Designing a minibinder against DinB

An aspartate sits in a loop of the damage-inducible protein DinB from Balneolaceae, a negative charge flanked by a hydrophobic isoleucine and leucine. It belongs to the site that our 68-residue minibinder is modelled to cover. However reasonable they seem, all the structures and binding effects described here are computed, and none is measured.

The target sequence: MDDRQKIQHLFQFDLWCNRKLAEKLIAEEDFEQRSACVAFLSHIINAQKIWYNRVIDLEIEATDIWQEYQPDEISSKARKIQVKWLNLIGDHEVNLETVIYYTNSKGVEYQNPLWQICHHLIIHGQHHRAQISLLLRKSGIEPPASDYIFYTRDRA

The starting binder: MSSDRGTPYLARFFLRHVAQRSRVARQVWRESIRAFVAAGGSVEEMTEAEFQRFAAETMRRVEAAERQ

The two are predicted to dock like this:
């Protein structure tokens, strides 16, 4: 796989994880930390939406990084933003080294090559999924497997 | 039926023609997006025809702004 295909593979892993957690949260309807799990999972998806819009310098209101989704709509929303990322990365006319300029809420300008933003989203997702897994275990619920190496074995 | 609408056209165009062009070009791009949405346009449902008009007008404005 070339670098482009490797990043696409990571986004596919990210969706696989997020959908399994969405299914778990649908099935486990009543435990104390459920709303926190839903908030973290929604946050993963919102970060992908916010960063996609940053990459194309698309200033749209209404994207709230803390917007919560119901568990039964999370799989669809995760799929929709993943398709956008896969299409962007898969476009050979898009250079993964392209420097993206963006600003934070305080007006400070930053820049990163596109591939670093992609890696950030994968790492960000795994970070928050670890938080969700901890909350599930504290509630006596076995979290779904989310290790990348397990995903590679299922693809074999 | 094509599922390619709005944001794929915008993403390809921005990254190829605007992102590395100039700070002024990026500013005009943001203004053009805001104007499209303010006029009732949907970036998610932008048709190819809407995109072609948007892109042509945006680059005309970029060129004019860069001459100042």
């Amino acid at each position: 796989m070339d670098d482009r295909q490797k990043i696409q593979h990571l986004f596919q892993f990210d969706l696989w994880c997020n959908r399994k957690l969405a299914e778990k949260l649908i099935a486990e309807e009543d435990f104390e930390q459920r709303s926190a799990c839903v908030a973290f999972l929604s946050h993963i998806i919102n970060a992908q939406k916010i960063w996609y819009n940053r990459v194309i310098d698309l200033e749209i209101e209404a994207t709230d990084i803390w917007q919560e989704y119901q568990p039964d709509e999370i799989s669809s929303k995760a799929r929709k933003i993943q398709v956008k990322w896969l299409n962007l990365i898969g476009d050979h006319e898009v250079n993964l080294e392209t420097v993206i300029y963006y600003t934070n809420s305080k007006g400070v300008e930053y820049q990163n090559p596109l591939w670093q933003i992609c890696h950030h989203l994968i790492i960000h997702g795994q970070h928050h999924r670890a938080q969700i897994s901890l909350l599930l275990r504290k509630s006596g619920i076995e979290p779904p497997a989310s290790d990348y190496i397990f995903y590679t074995r299922d693809r074999a | 039926m094509s599922s390619d609408r709005g944001t794929p056209y915008l993403a390809r165009f921005f990254l190829r023609h605007v992102a590395q062009r100039s700070r002024v070009a990026r500013q005009v791009w943001r203004e053009s997006i805001r104007a499209f949405v303010a006029a009732g346009g949907s970036v998610e449902e932008m048709t190819e025809a809407e995109f072609q008009r948007f892109a042509a007008e945006t680059m005309r404005r970029v060129e004019a702004a860069e001459r100042q």

That aspartate is target Asp57, and both of the binder's first two helices reach it. The first also lies across target Val55, Ile56, Leu88 and Val94, while the connecting loop meets a target strand at Val99. Each round is compared with the working design, the best so far.

What happens if we change binder Phe14 to Tyr, in the first helix? Predicted binding is much stronger, and this becomes the working design. The ring still rests against target Val55, Ile56 and Asp57, and its new hydroxyl donates a hydrogen bond to Asp57. Binder Arg26 also gains a salt bridge to target Glu109. Adding a polar group while preserving the aromatic fit probably helps.

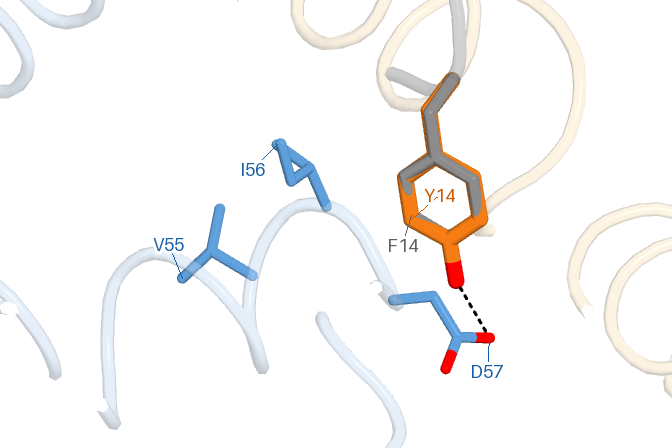
Binder Phe14 to Tyr beside target Val55, Ile56 and Asp57, with the old side chain gray, the new one orange and target residues blue. The close-ups each come from a single predicted structure, whose polar contacts are dashed; a bond that most other predictions lack is treated as absent in the text.

What about Trp29 to Ser together with Arg30 to Tyr, in the binder's second helix? The pair is predicted to impair binding severely and is dropped. Trp29 hydrogen-bonds to the backbone of target Ile56 and Asp57, whereas serine makes no lasting contact. Tyrosine still touches Asp57 but cannot replace arginine's salt bridges to it and to target Glu59. Either substitution could account for much of the damage.

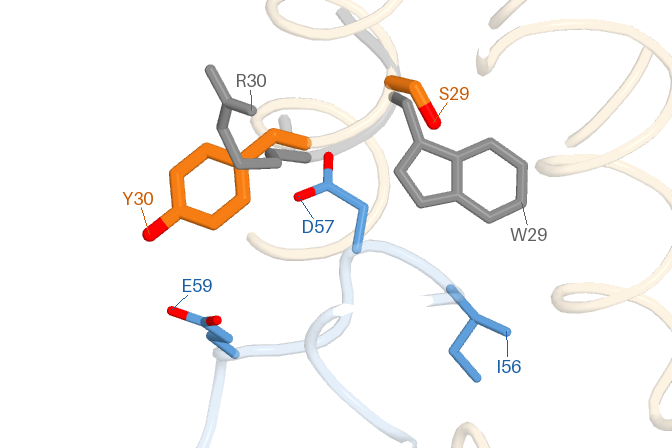
Binder Trp29 to Ser and Arg30 to Tyr, with target Ile56, Asp57 and Glu59.

Does it matter if binder Ile33 goes to Val, a turn further along? The substitution is predicted to be tolerated, with no clear gain, so isoleucine stays. Both side chains touch target Leu58, which suggests that the shorter hydrophobic group reaches far enough.

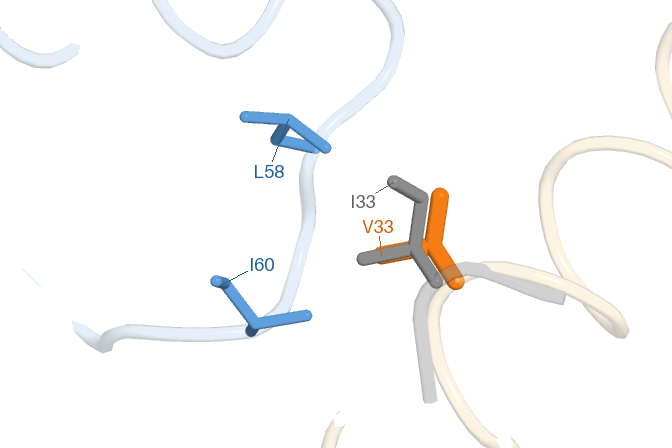
Binder Ile33 to Val, with target Leu58 and Ile60.

How does Pro8 to Arg fare, early in the binder's first helix? It is predicted to improve binding and joins Tyr14 in the working design. Proline has no stable contact with the target, while the long arginine reaches target Asn87. That contact may be the reason, although replacing proline could also steady the helix.

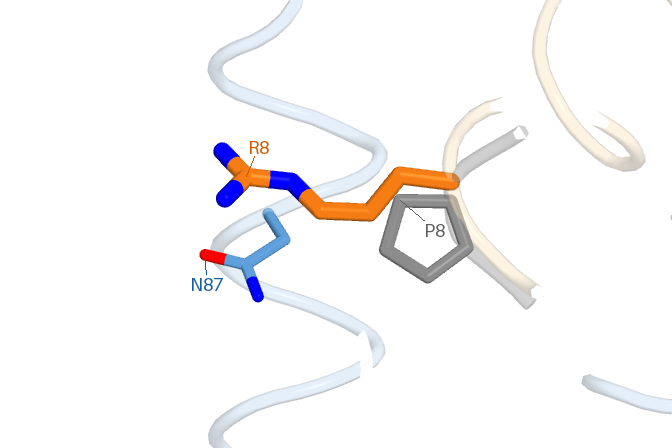
Binder Pro8 to Arg, with target Asn87.

What would you expect from Arg34 to Asn, in the binder's second helix? Predicted binding is weaker, so arginine stays. In the working design it only grazes target Glu59, and asparagine has no steady partner. Losing a positive charge near an acidic loop may matter, and binder Tyr14 loses its hydrogen bond, but the contacts offer only a thin explanation.

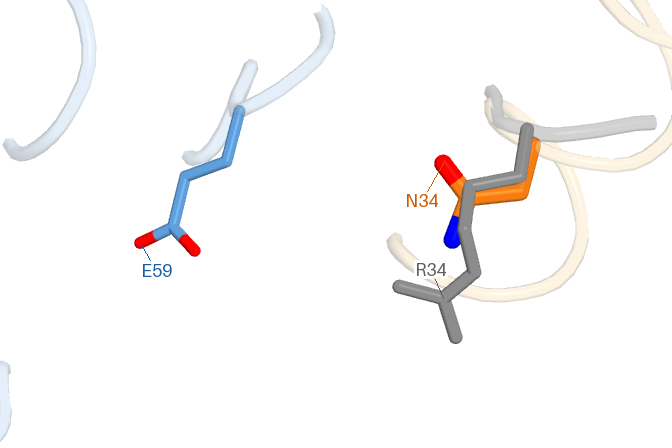
Binder Arg34 to Asn, with target Glu59.

Back in the first helix, what does binder Arg16 to His do? It is predicted to be damaging and is set aside. Arginine lies against target Glu93 and forms a salt bridge with it. Histidine, shorter and mostly uncharged, hardly reaches that glutamate, so it seems to give up the interaction without supplying another.

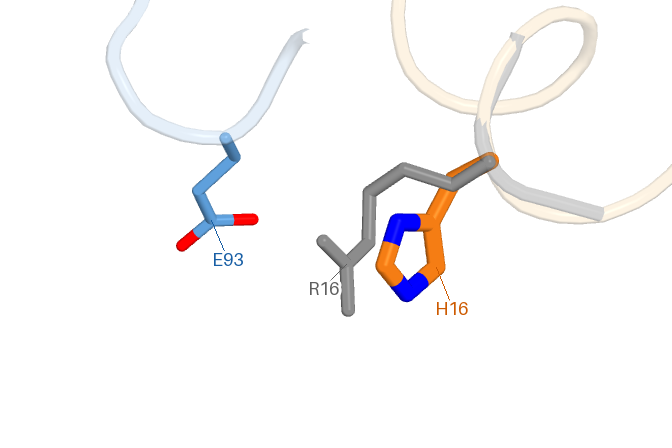
Binder Arg16 to His, with target Glu93.

And binder Arg12 to Tyr, one turn earlier? Predicted binding is far weaker, and Arg12 is kept. Tyrosine hydrogen-bonds to target Glu93, but the salt bridge to target Asp91 disappears, and binder Arg16 no longer lies closely against Glu93. A neutral hydrogen bond appears to be a poor exchange for a charge pair on this acidic loop.

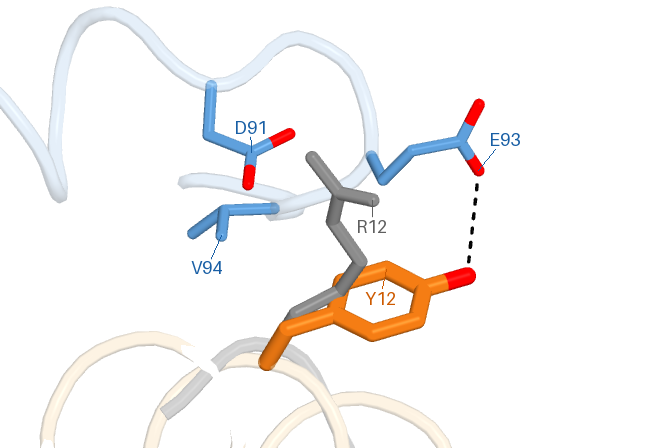
Binder Arg12 to Tyr, with target Asp91, Glu93 and Val94.

Suppose we combine Ala11 to Leu, in the binder's first helix, with Gln20 to Asn, in the following loop: what then? The combination is predicted to be very damaging and is discarded. Asparagine preserves the hydrogen bond to the backbone of target Val99, though it loses contact with Thr98. Leucine extends beyond target Ile56 to Leu88, which binder Leu15 stops touching. Crowding is a reasonable guess, but this round cannot separate the substitutions.

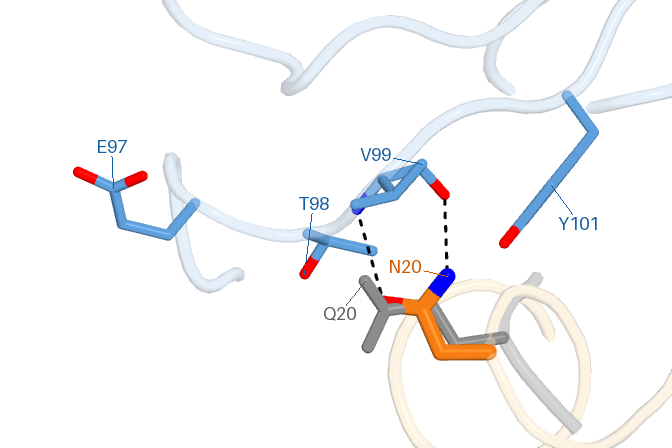
Binder Gln20 to Asn, with target Glu97, Thr98, Val99 and Tyr101.

What does Ala19 to Arg do in that same binder loop? It is predicted to impair binding greatly, so alanine remains. Where alanine only brushes the target, arginine lies along Thr98, Val99 and Ile100 and hydrogen-bonds to the Val99 backbone. Meanwhile binder Gln20 loses its own bond to that backbone, and binder Leu15 loses target Leu88. The newcomer apparently gains its contacts at its neighbours' expense.

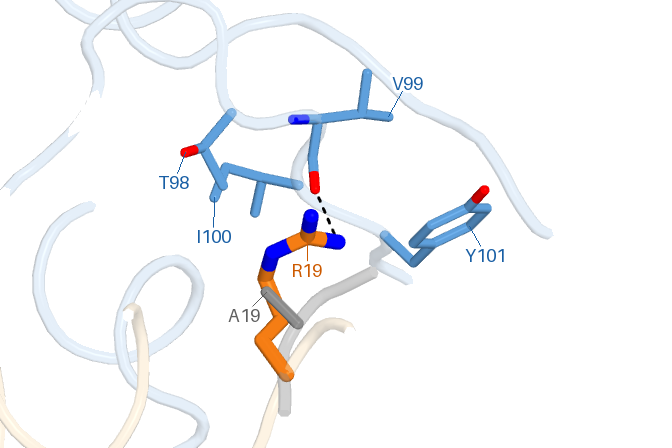
Binder Ala19 to Arg, with target Thr98, Val99, Ile100 and Tyr101.

How about binder Arg16 to Tyr? Predicted binding is weaker, and the working design stands. Like histidine, tyrosine gives up the salt bridge and scarcely meets target Glu93. Perhaps a rigid ring cannot settle against the glutamate from this point on the helix.

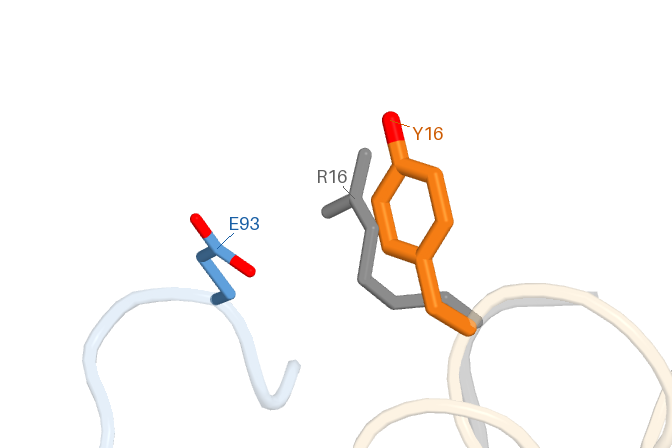
Binder Arg16 to Tyr, with target Glu93.

With Arg8 now in place, how does binder Ile33 to Val fare? Predicted binding is again essentially unchanged, and isoleucine is retained. Valine keeps the contact with target Leu58. Binder Val37 loses touch with target Ile60, at no evident cost.

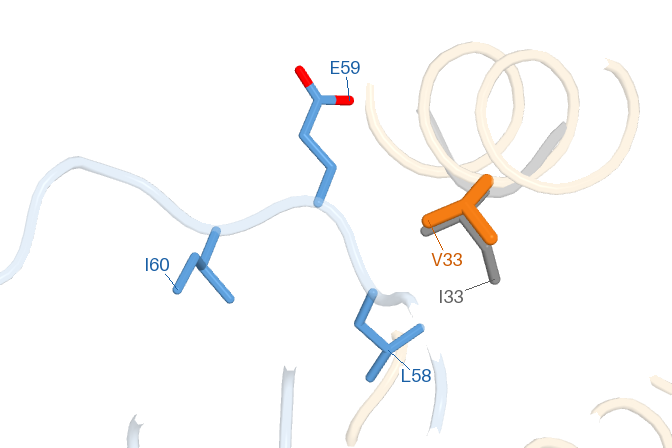
Binder Ile33 to Val, with target Leu58, Glu59 and Ile60.

What follows from Tyr14 to Val in the binder's first helix, plus Arg26 to Ile in its second? Predicted binding is much weaker, and neither is kept. The pair removes the ring that meets target Ile56 and Asp57, along with the arginine that leans on target Tyr101. Short, branched replacements may not span those gaps, but this binder cannot be placed reliably on the target, so its new contacts are unknown.

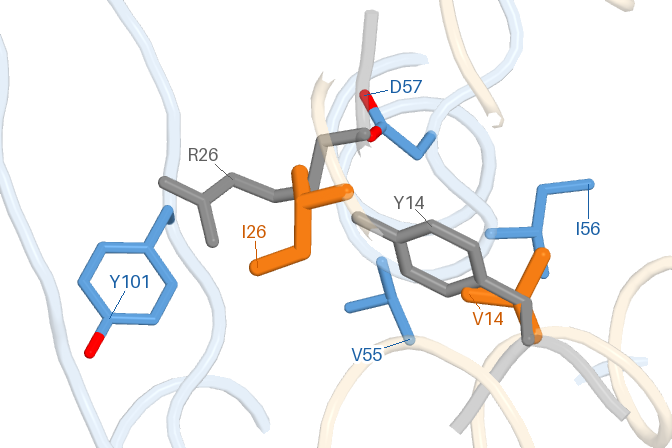
Binder Tyr14 to Val and Arg26 to Ile, with target Val55, Ile56, Asp57 and Tyr101.

How does the binder's loop respond to Ala19 to Pro? The substitution is predicted to impair binding and is left behind. Proline makes fuller contact with target Thr98 than alanine does, but binder Gln20 loses Thr98 and Val99, backbone hydrogen bond included. Proline's constrained geometry may reshape the loop. As with arginine, a gain at position 19 accompanies a loss next door.

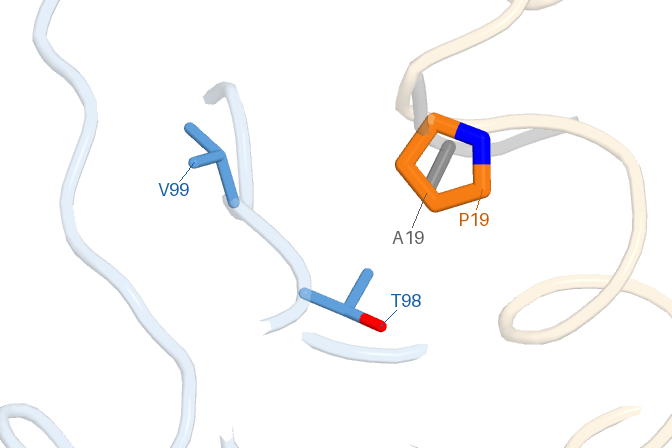
Binder Ala19 to Pro, with target Thr98 and Val99.

What if binder Arg16 to Val comes together with Gln20 to Asn? The pair is predicted to be advantageous, and both enter the working design. Valine gives up the salt bridge but, unlike the two rings, stays against target Glu93. Asparagine retains glutamine's contacts with target Thr98 and Val99, including the backbone hydrogen bond. Elsewhere, binder Tyr14 loses its hydrogen bond and binder Leu15 loses target Val55. The contacts do not explain the gain, and neither substitution can claim it alone.

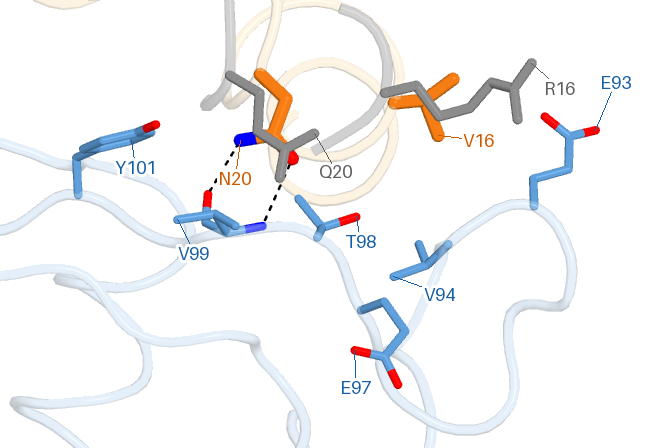
Binder Arg16 to Val and Gln20 to Asn, with target Glu93, Val94, Thr98 and Val99.

What does Val43 to Pro change, in the loop after the binder's second helix? Predicted binding stays about level, so valine remains. Proline keeps the contact with target Ile60 and adds Leu58. Either small nonpolar residue seems to suit this edge of the site.

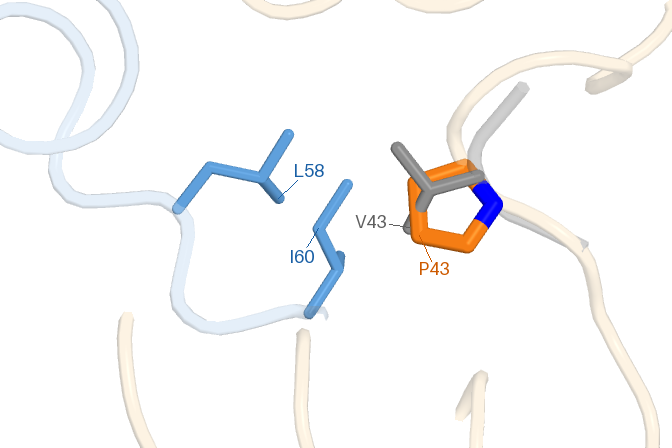
Binder Val43 to Pro, with target Leu58 and Ile60.

And Leu15 to Phe, in the binder's first helix? It is predicted to be tolerated without clear benefit, and leucine stays. Phenylalanine keeps target Leu88 and Val94 and also reaches Val55, Ile56, Thr98, Ile100 and Leu114. Binder Tyr14 regains its hydrogen bond, while binder Ala11 loses target Ile56. This hydrophobic patch seems to have room for a ring, yet wider contact need not mean stronger predicted binding.

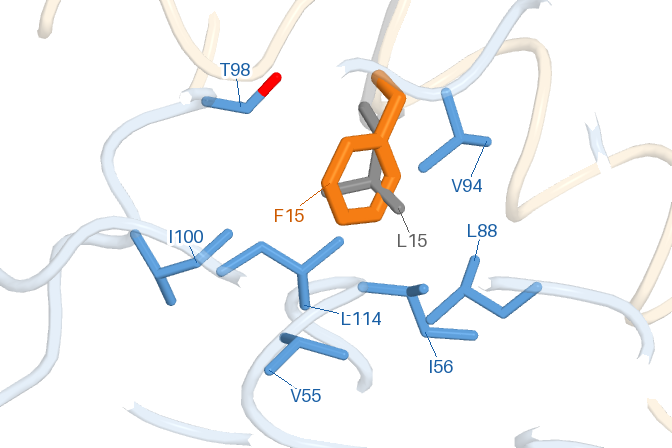
Binder Leu15 to Phe, with target Val55, Ile56, Leu88, Val94, Thr98, Ile100 and Leu114.

What happens with binder Tyr14 to Ile on its own? It is predicted to be highly damaging, and tyrosine is kept. Isoleucine touches target Ile56 but misses Val55 and Asp57, and binder Trp29 loses its hydrogen bonds to the target backbone. We can infer that the aromatic ring both covers this surface and helps position the tryptophan.

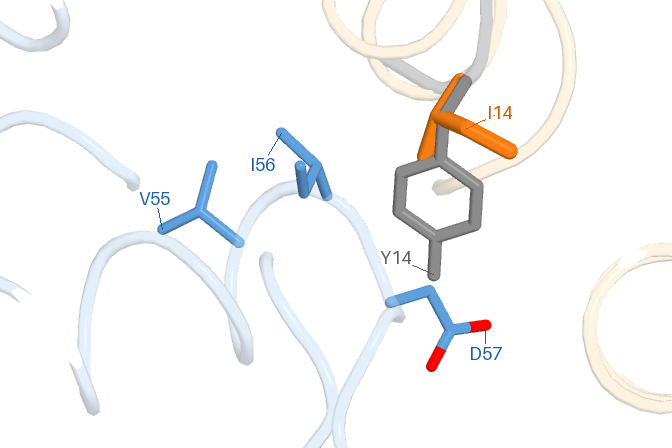
Binder Tyr14 to Ile, with target Val55, Ile56 and Asp57.

What of binder Tyr14 to Gln, paired with Arg26 to Val? Predicted binding is far weaker, and the working design is unchanged. Glutamine touches target Asp57 and hydrogen-bonds to the backbone of Val55 and Ile56, but lacks the ring's nonpolar contact with those two. Valine loses target Tyr101, and binder Trp29 loses its bond to Ile56. The result fits a preference for a ring at position 14, though the substitution at 26 may contribute.

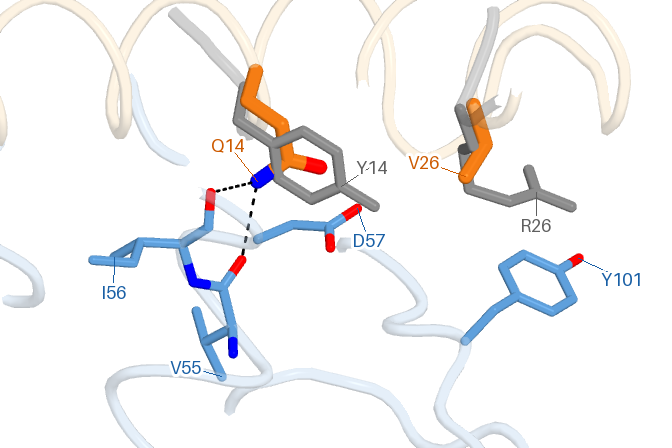
Binder Tyr14 to Gln and Arg26 to Val, with target Val55, Ile56, Asp57 and Tyr101.

The best design overall carries Pro8 to Arg, Phe14 to Tyr, Arg16 to Val and Gln20 to Asn. Its predicted binding is much stronger than that of the start, and its interface is modelled with confidence.

Its sequence: MSSDRGTRYLARFYLVHVANRSRVARQVWRESIRAFVAAGGSVEEMTEAEFQRFAAETMRRVEAAERQ

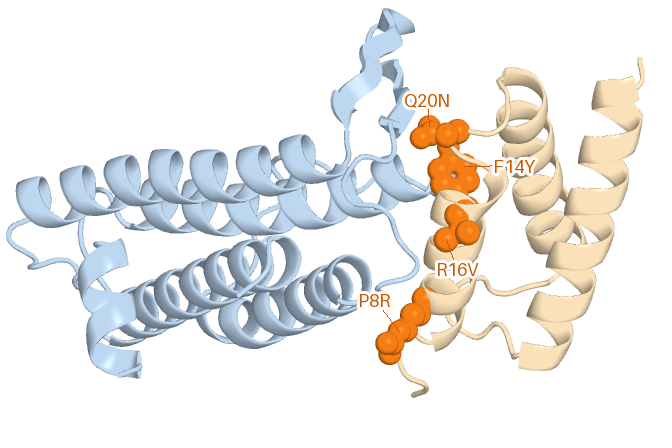
The final complex, with the target pale blue, the binder pale orange and side chains that differ from the start as orange spheres.

So what does this target want from a binder? Around target Val55 to Asp57, the predictions favor an aromatic ring at binder position 14, with tyrosine well ahead of phenylalanine. They also favor keeping binder Trp29 for its backbone hydrogen bonds, Arg30 for its charge and Arg26 against target Tyr101, although these are tested only in paired substitutions. Arginine is preferred at binder position 12 opposite target Asp91, at 34 near Glu59 and at 8 against Asn87.

Toward the target strand, the predictions favor a small alanine at binder position 19 and an amide at 20 that reaches the backbone of target Val99, with binder Val16 and Asn20 the best pairing tried. Binder positions 15, 33 and 43 each accept a second nonpolar option. The things to avoid are losing the ring at 14, putting histidine or tyrosine at 16, and adding bulk at 19, or possibly 11, that pushes neighbouring residues off the target.